Side-chain substitutions in an antibody against quinol monooxygenase YgiN

Target, bacterial YgiN: MIKVIAKSFPKEGKVENILELSKELVKETLKENGCIKYEMYQDIKDPNVLIMIEEWETIEDLNSHMASEHFKRIVPKIGEYREKDSEISVCKKLI

Starting antibody Fv, each chain numbered sequentially: VH: QVQLQQSGPELVRPGVSVKISCKGSGYEFTDDFMHWVKQSHAESLEWIGVILPEYLDTNYNQKFKDKATMTVDISSSTAYLELARLTSEDSAIYYCARSPYFFFPMDYWGQGTLVTVSS VL: DIVMTQTPKFLLVSAGDKVTITCKASQSSNNLYTWYQQKPGQSPKLLIYYGFIRYTGVPDRFTGSGYGTDFTFTISTVQAEDLAVYFCQQNRYYGSTFGGGTKVEIK

Computed backbone of the complex, before any changes:
């Protein structure tokens, strides 16, 4: 089981633009084989920090996700609303 | 089975341009990222940029934004790197390299194209 | 911009030695670290991705690990064919940053 934590930093005033695009991304991602969890969160203290929490059965499932049509189409569009690159951690489960 | 075949060595004068080719085979050319990398010497790799042929999306390293132009010809499964206004500092080996996924490294590399800018 | 500082620049070792190479990012970003091997006269080859996953066909003596901004590549028992320059890379959304490389020679 692979856990992914992806922290995004929207440009000022652009959180809703990212959320709108993310709705389709989440919808299509949840249909993928091996997707256990794919949920977006907002930091309680900093509304300009968005966090995607993902769980995948295998690393191959994660790689297939990043090769998917919806990922390759939507994620670049989301990137136009980011202030800087996302911070991404790919983790194995220990406990 | 994935193969990236680059064009041959170039010996060029300062101030002109050169266009390098990279033909991909054994995979879906339009689905995968194509990167370009400069190697000036054995301990120096510099990322030039990436192109996604399906959407013609490009992203350049800021250092190369006014030096390099990446294009593709989908019908021939060929990527191109054009280097403008060449100087001796542009003398290097240039690689194309494929990445099949976002955030995935370059898993297949071309053989490299030596560009020599002579005065 | 993220600067990748790779150390050491050069290692002269004997066959059977343990090789350790470190790569440090100038700021926290992600753990999507890659290690490449480039033998003399060859193109770079992928060894390790996502910080610790060996690419297909890569021998077990090659490992990756790391925390925060500090990532480590290890050859547990170096062999003569491991003579190469090794590069780290941090993969990002659209871009990549390479370390300065480490030349490994076998005496």
């Amino acid at each position: 089981m692979i856990k992914v934590i992806a922290k995004s930093f929207p440009k000022e005033g652009k959180v809703e633009n990212i959320l709108e695009l993310s709705k389709e991304l989440v919808k299509e991602t949840l249909k993928e084989n091996g997707c256990i969890k794919y949920e977006m969160y907002q930091d309680i203290k900093d509304p300009n920090v968005l966090i995607m929490i993902e769980e995948w059965e295998t690393i191959e499932d994660l790689n297939s996700h990043m090769a998917s049509e919806h990922f390759k189409r939507i994620v670049p569009k989301i990137g136009e609303y980011r202030e800087k690159d996302s911070e991404i951690s790919v983790c194995k489960k220990l406990i | 089975q994935v193969q990236l075949q680059q064009s041959g060595p170039e010996l060029v004068r300062p101030g002109v341009s050169v266009k390098i080719s990279c033909k991909g085979s054994g995979y879906e050319f339009t689905d995968d990222f194509m990167h370009w990398v400069k190697q000036s010497h054995a301990e120096s790799l510099e990322w030039i940029g990436v192109i996604l042929p399906e959407y013609l999306d490009t992203n350049y390293n800021q250092k190369f934004k006014d030096k390099a132009t990446m294009t593709v010809d989908i019908s021939s499964s060929t990527a191109y790197l054009e280097l403008a206004r060449l100087t001796s500092e542009d003398s290097a080996i240039y690689y194309c390299a494929r990445s099949p996924y976002f955030f995935f490294p370059m898993d297949y590399w071309g053989q490299g194209t030596l560009v020599t800018v002579s005065s | 911009d993220i600067v990748m500082t790779q150390t050491p620049k050069f290692l002269l070792v004997s066959a059977g030695d343990k090789v350790t190479i470190t790569c440090k990012a100038s700021q926290s970003s992600n753990n999507l670290y890659t290690w490449y091997q480039q033998k003399p006269g060859q193109s770079p080859k992928l060894l390790i991705y996502y910080g610790f996953i060996r690419y297909t066909g890569v021998p077990d003596r090659f490992t990756g690990s790391g925390y925060g901004t500090d990532f480590t590549f290890t050859i547990s028992t170096v062999q003569a064919e491991d003579l190469a320059v090794y590069f780290c890379q941090q993969n990002r959304y659209y871009g990549s940053t390479f370390g300065g490389g480490t030349k490994v020679e076998i005496k």

Every structure and binding effect here is a computer prediction, not a measurement.

1. Problem: Take phenylalanine in place of heavy Tyr55, serine in place of heavy Tyr101, aspartate in place of light Tyr93 and tryptophan in place of light Tyr94. Respectively, these tyrosines touch target Lys72 and Arg73; Asn63, Met66 and Ala67; Val75 and Gly79; and Pro76. What happens? Solution: Predicted binding is stronger, and this becomes the template, our running best. Light Asp93 forms a salt bridge with target Arg82 and hydrogen-bonds to Ser86, despite the like charge of nearby Asp85. The other positions largely keep their partners. The charge pairing may help, but this round cannot apportion credit.

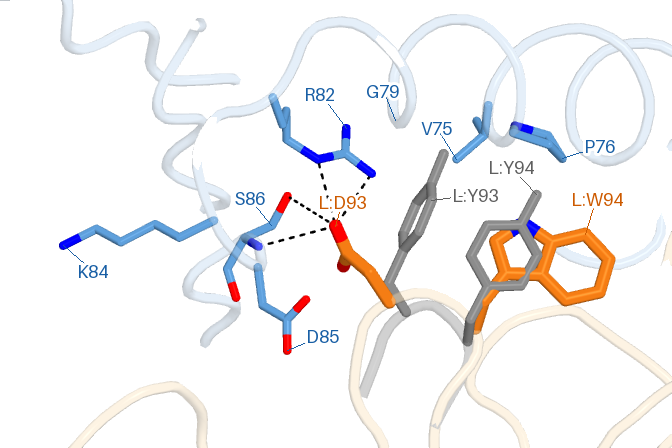
Aspartate and tryptophan in place of light Tyr93 and Tyr94, near target Pro76, Arg82, Asp85 and Ser86, with old side chains gray, new ones orange and target residues blue. These views use one predicted model apiece and draw its polar contacts as dashes; the text goes by what most predictions agree on, which may be fewer bonds.

2. Problem: Heavy Phe55 touches target Lys72 and Arg73, heavy Ser101 touches Met66 and Ala67, heavy Phe102 touches Met66, Phe71 and Val75, and light Tyr50 hydrogen-bonds to Asn63. What if they become glutamate, tyrosine, tryptophan and phenylalanine, respectively? Solution: The set is expected to reduce affinity, and the template stands. No reliable pose emerges, so losing the light Tyr50 hydroxyl is only a possible cause.

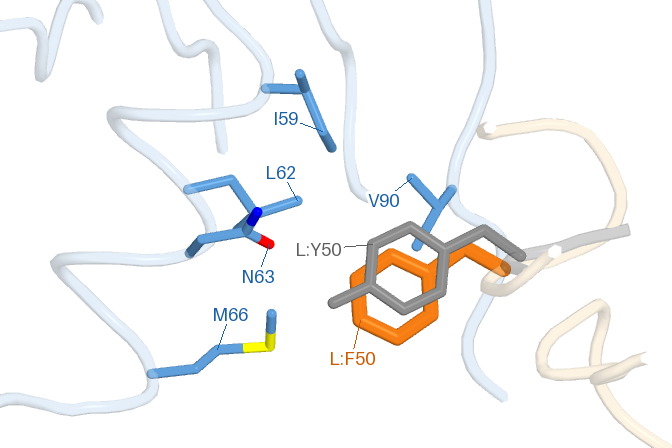
Phenylalanine in place of light Tyr50, near target Ile59, Asn63 and Met66.

3. Problem: What follows from alanine in place of heavy Ser101, leucine in place of heavy Phe103 and asparagine in place of light Asp93? The serine touches target Met66 and Ala67, the phenylalanine touches Met66, Phe71 and Ile88, and the aspartate pairs with Arg82. Solution: A predicted loss, so none is kept. Heavy Ala101 retains its contacts, but heavy Leu103 only grazes target Ile88, and light Asn93 hydrogen-bonds to Asp85 without the salt bridge. Lost packing or lost charge could be responsible.

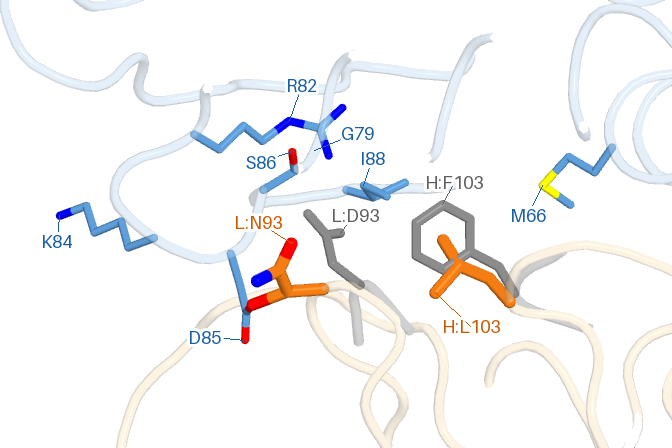
Asparagine in place of light Asp93 and leucine in place of heavy Phe103, near target Met66, Arg82, Asp85 and Ile88.

4. Problem: Heavy Phe55 rests against target Lys72 and Arg73. How does histidine fare there? Solution: Predicted binding is about the same, and the template stays. Histidine makes no lasting contact, and the salt bridge from heavy Glu54 to target Lys72 disappears, suggesting that neither interaction contributes much.

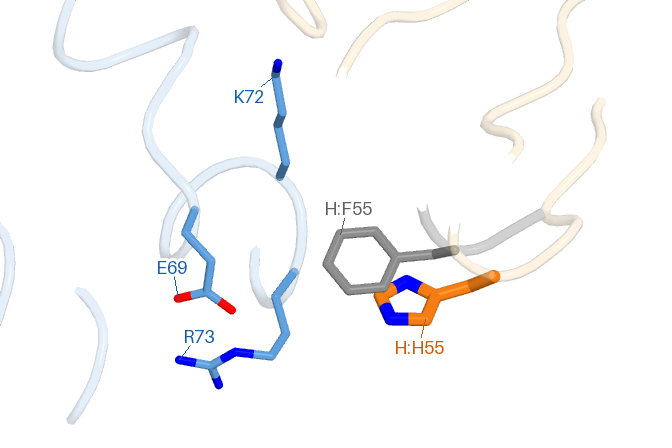
Histidine in place of heavy Phe55, near target Lys72 and Arg73.

5. Problem: Consider asparagine in place of both heavy Phe55 and light Tyr50, with leucine in place of both heavy Phe102 and light Tyr49. The phenylalanines lie against the target's helical surface, while both tyrosines touch its Ile59, with Tyr50 also reaching Asn63, Met66 and Val90. What results? Solution: A large predicted loss, leaving the template unchanged. The pose is uncertain, though removing so much aromatic surface plausibly weakens packing.

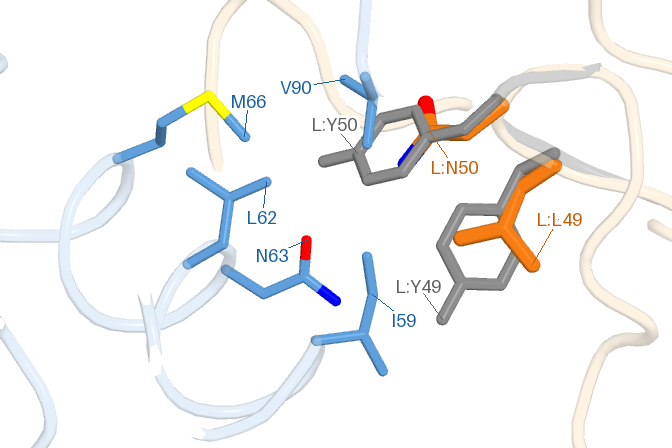
Leucine and asparagine in place of light Tyr49 and Tyr50, overlaid on the earlier pose near target Ile59, Asn63 and Met66.

6. Problem: Heavy Phe33 touches target Lys72, heavy Phe102 touches Phe71 and Val75, light Leu32 touches Ile88, and light Phe52 touches Lys92. What if they become valine, leucine, glycine and valine, respectively? Solution: This is predicted to diminish binding sharply and is discarded. Every side chain shrinks, which may leave gaps, but no dependable pose shows where.

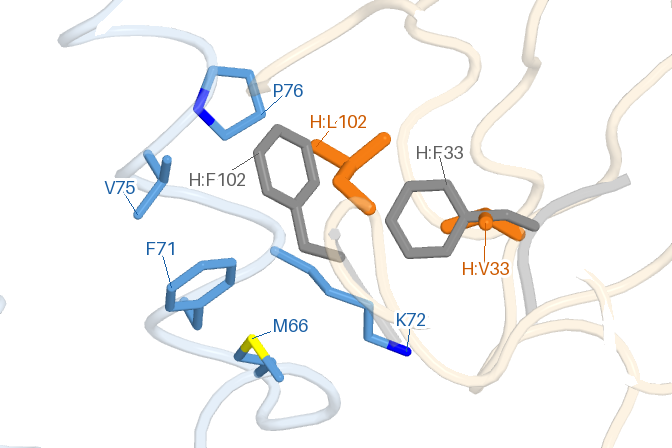
Valine and leucine in place of heavy Phe33 and Phe102, near target Phe71, Lys72 and Val75.

7. Problem: What about asparagine in place of light Leu32, which touches target Ile88, and glutamate in place of light Asp93, which bonds to Arg82 and Ser86? Solution: Predicted binding is much weaker, so the template holds. The complex cannot be placed reliably. Asparagine may suit a hydrophobic neighbor poorly, or glutamate may be too long despite keeping the charge.

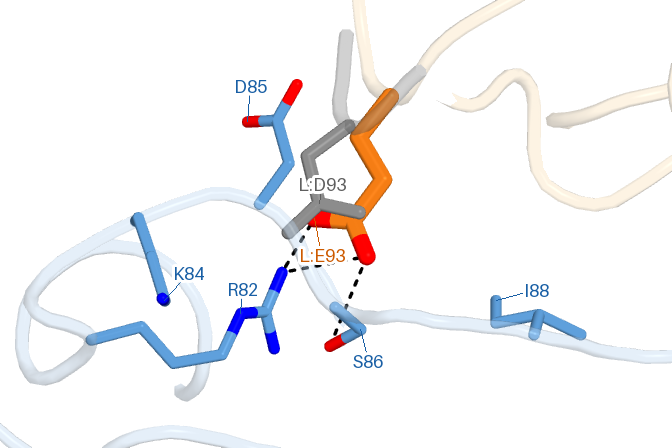
Glutamate in place of light Asp93, near target Arg82, Asp85 and Ser86.

8. Problem: Light Ser29 makes a backbone hydrogen bond with target Ile88, light Leu32 packs against that residue, and light Asp93 pairs with Arg82. How do alanine, isoleucine and threonine fare in their respective places? Solution: They are expected to reduce affinity greatly and are dropped. With the pose in doubt, we can only infer that the shape at light 32 or the charge at light 93 may matter.

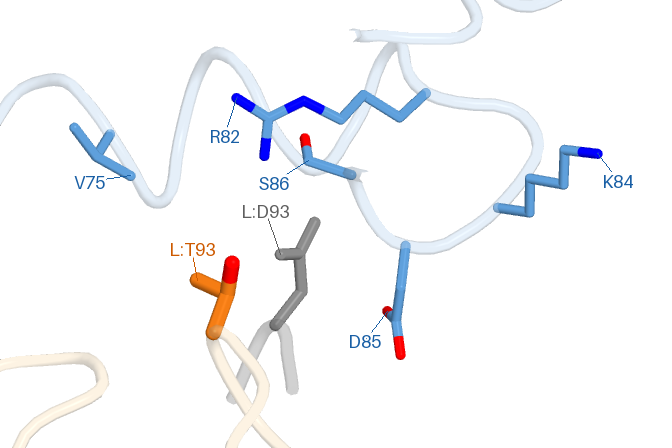
Threonine in place of light Asp93, near target Arg82, Asp85 and Ser86.

9. Problem: Heavy Phe104 touches target Asn63. What does leucine do in its place? Solution: Predicted affinity hardly moves, and the template remains. Leucine touches both Asn63 and Met66 of the target while neighboring contacts reshuffle, so a ring appears unnecessary here.

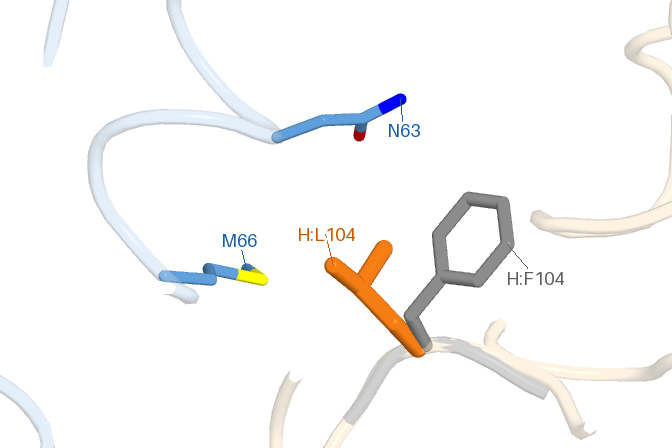
Leucine in place of heavy Phe104, near target Asn63 and Met66.

10. Problem: What is the effect of serine in place of light Trp94, which lies against target Pro76? Solution: This substitution is predicted to boost binding and enters the template. Serine hydrogen-bonds to Asp85 in a target loop through both backbone and side chain. Those bonds probably outweigh the ring's contact with proline, even though heavy Glu54 loses its salt bridge.

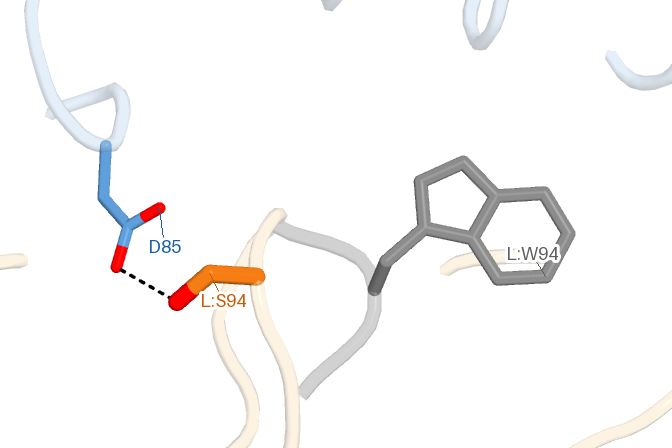
Serine in place of light Trp94, near target Asp85, with the old binder overlaid on the new pose.

11. Problem: Light Phe52 touches target Lys92. How does tryptophan compare? Solution: Predicted binding is essentially unchanged, so phenylalanine stays. The larger ring merely brushes target Val90, suggesting that the extra bulk finds little to grip.

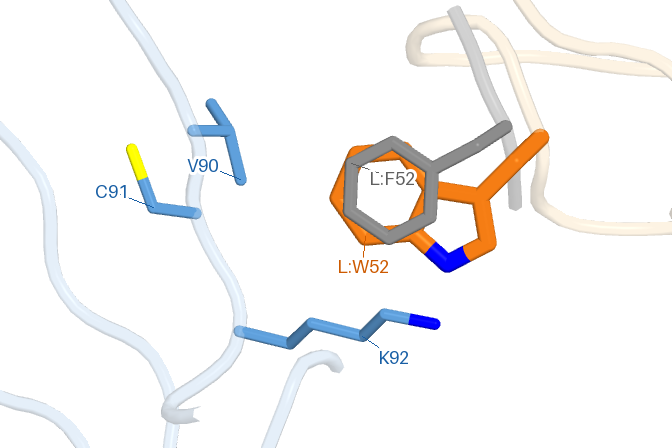
Tryptophan in place of light Phe52, near target Val90 and Lys92.

12. Problem: Take tyrosine in place of heavy Phe33, which touches target Lys72, and serine in place of light Asn30, which touches Ile88. What follows? Solution: A predicted gain, and both join the template. Tyrosine keeps the lysine contact, while serine adds hydrogen bonds to the backbone of target Ser86 and Ile88. A short hydroxyl side chain may fit this strand edge well, although neither substitution is tested alone.

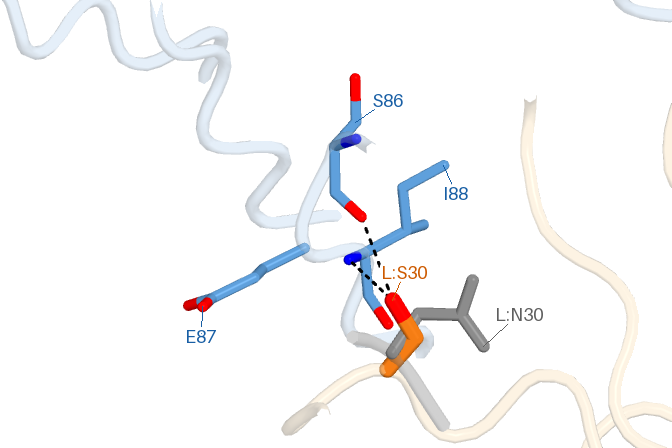
Serine in place of light Asn30, near target Ser86, Glu87 and Ile88.

13. Problem: In this template, heavy Phe102 has no persistent target contact, and light Ile53 touches target Ile59. What do tryptophan and valine do in their respective places? Solution: Predicted affinity stays level, and neither is adopted. Tryptophan also finds no stable partner and valine still reaches target Ile59, which may explain the tolerance.

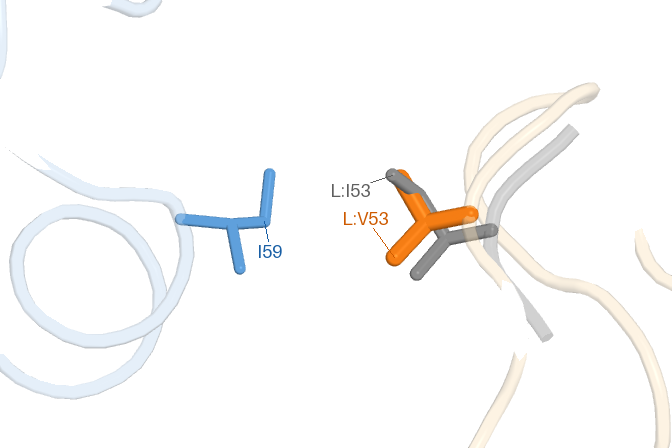
Valine in place of light Ile53, near target Ile59.

14. Problem: Heavy Phe103 sits against target Met66, Phe71 and Ile88, and light Arg92 forms a salt bridge with Asp85. What if leucine takes the place of the first and serine that of the second? Solution: Predicted binding is weaker, so the template stands. Serine hydrogen-bonds to target Asp85, while leucine again scarcely reaches Ile88. The echo of round 3 suggests that the ring matters, though the lost charge could contribute.

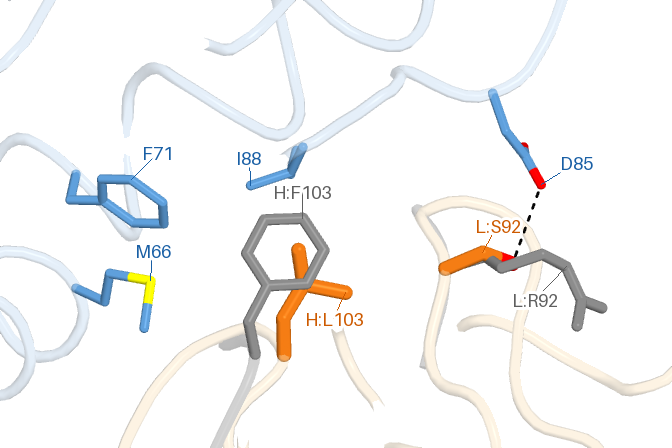
Leucine in place of heavy Phe103 and serine in place of light Arg92, near target Met66, Phe71, Asp85 and Ile88.

15. Problem: Heavy Tyr33 touches target Lys72, heavy Pro100 grazes Ala67 and Lys72, heavy Phe103 touches Met66, Phe71 and Ile88, and light Ser94 bonds to Asp85. What if they become alanine, methionine, glutamine and tyrosine, respectively? Solution: The set is predicted to diminish binding greatly and is rejected. Methionine reaches target Asn63 and Ala67, but alanine loses contact, glutamine only skims the hydrophobic patch, and tyrosine trades Asp85 for Pro76. These losses probably add up.

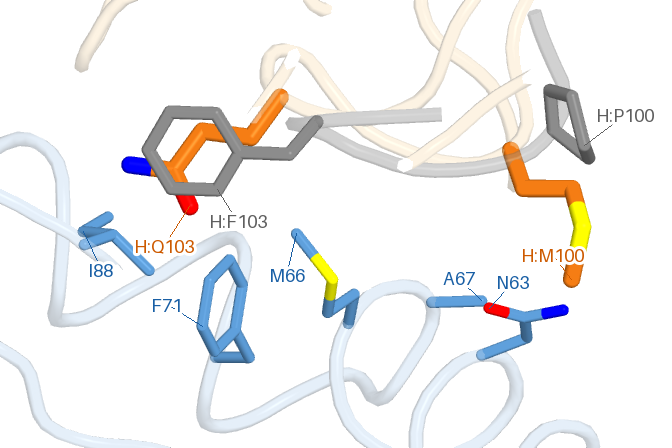
Methionine and glutamine in place of heavy Pro100 and Phe103, near target Asn63, Met66, Ala67, Phe71 and Ile88.

16. Problem: What comes of glycine in place of light Ser29, valine in place of light Ile53 and threonine in place of light Asn91? The serine now hydrogen-bonds to target Glu87, the isoleucine touches Ile59, and the asparagine has no regular target partner. Solution: The combination is expected to enhance affinity and becomes the template. Glycine only brushes target Glu87, valine keeps Ile59, and threonine makes no sustained contact. These contacts do not explain the gain.

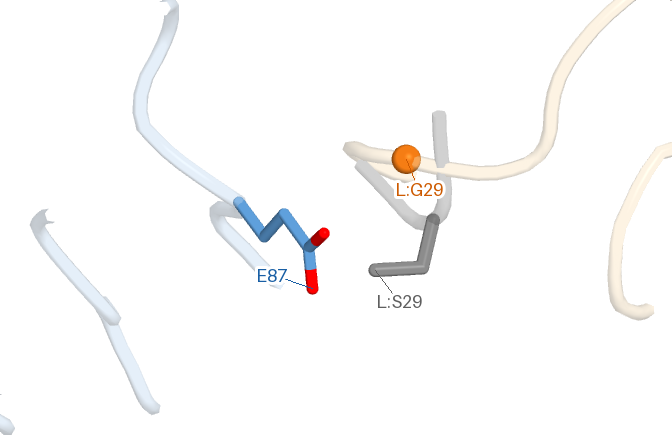
Glycine in place of light Ser29, near target Glu87.

The best design combines rounds 1, 10, 12 and 16. It has a confidently modelled interface and far stronger predicted binding than the start.

Final sequence: VH: QVQLQQSGPELVRPGVSVKISCKGSGYEFTDDYMHWVKQSHAESLEWIGVILPEFLDTNYNQKFKDKATMTVDISSSTAYLELARLTSEDSAIYYCARSPSFFFPMDYWGQGTLVTVSS VL: DIVMTQTPKFLLVSAGDKVTITCKASQSGSNLYTWYQQKPGQSPKLLIYYGFVRYTGVPDRFTGSGYGTDFTFTISTVQAEDLAVYFCQQTRDSGSTFGGGTKVEIK

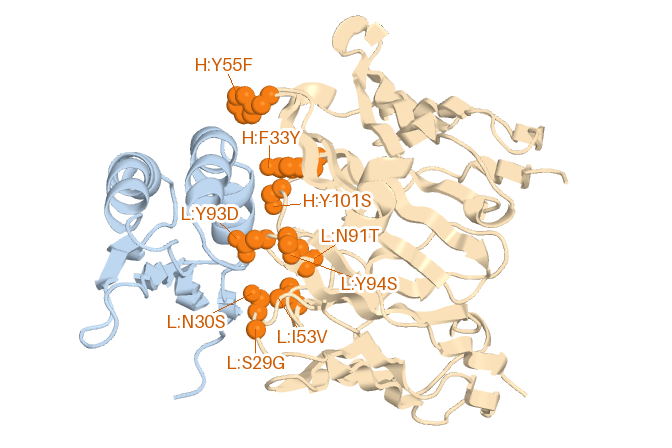
The final complex, with the target pale blue, the binder pale orange and side chains that differ from the start as orange spheres.

What does YgiN want from a binder? The predictions favor an aromatic ring at heavy 103 against target Met66, Phe71 and Ile88, tyrosine at light 50 beside Ile59 and Asn63, and leucine at light 32 against Ile88. Along the target's loop and strand, they favor short polar side chains: light Asp93 for Arg82, light Ser94 for Asp85, and light Ser30 and Asn31 for the backbone from Ser86 to Val90. Heavy Tyr33 helps cover target Lys72, while heavy 55, heavy 104 and light 52 tolerate some variation.

The predictions discourage bulky rings at light 94, replacing heavy Phe103 or light Asp93, and removing several aromatic contacts at once. Of these preferences, only serine over tryptophan at light 94 rests on an isolated substitution.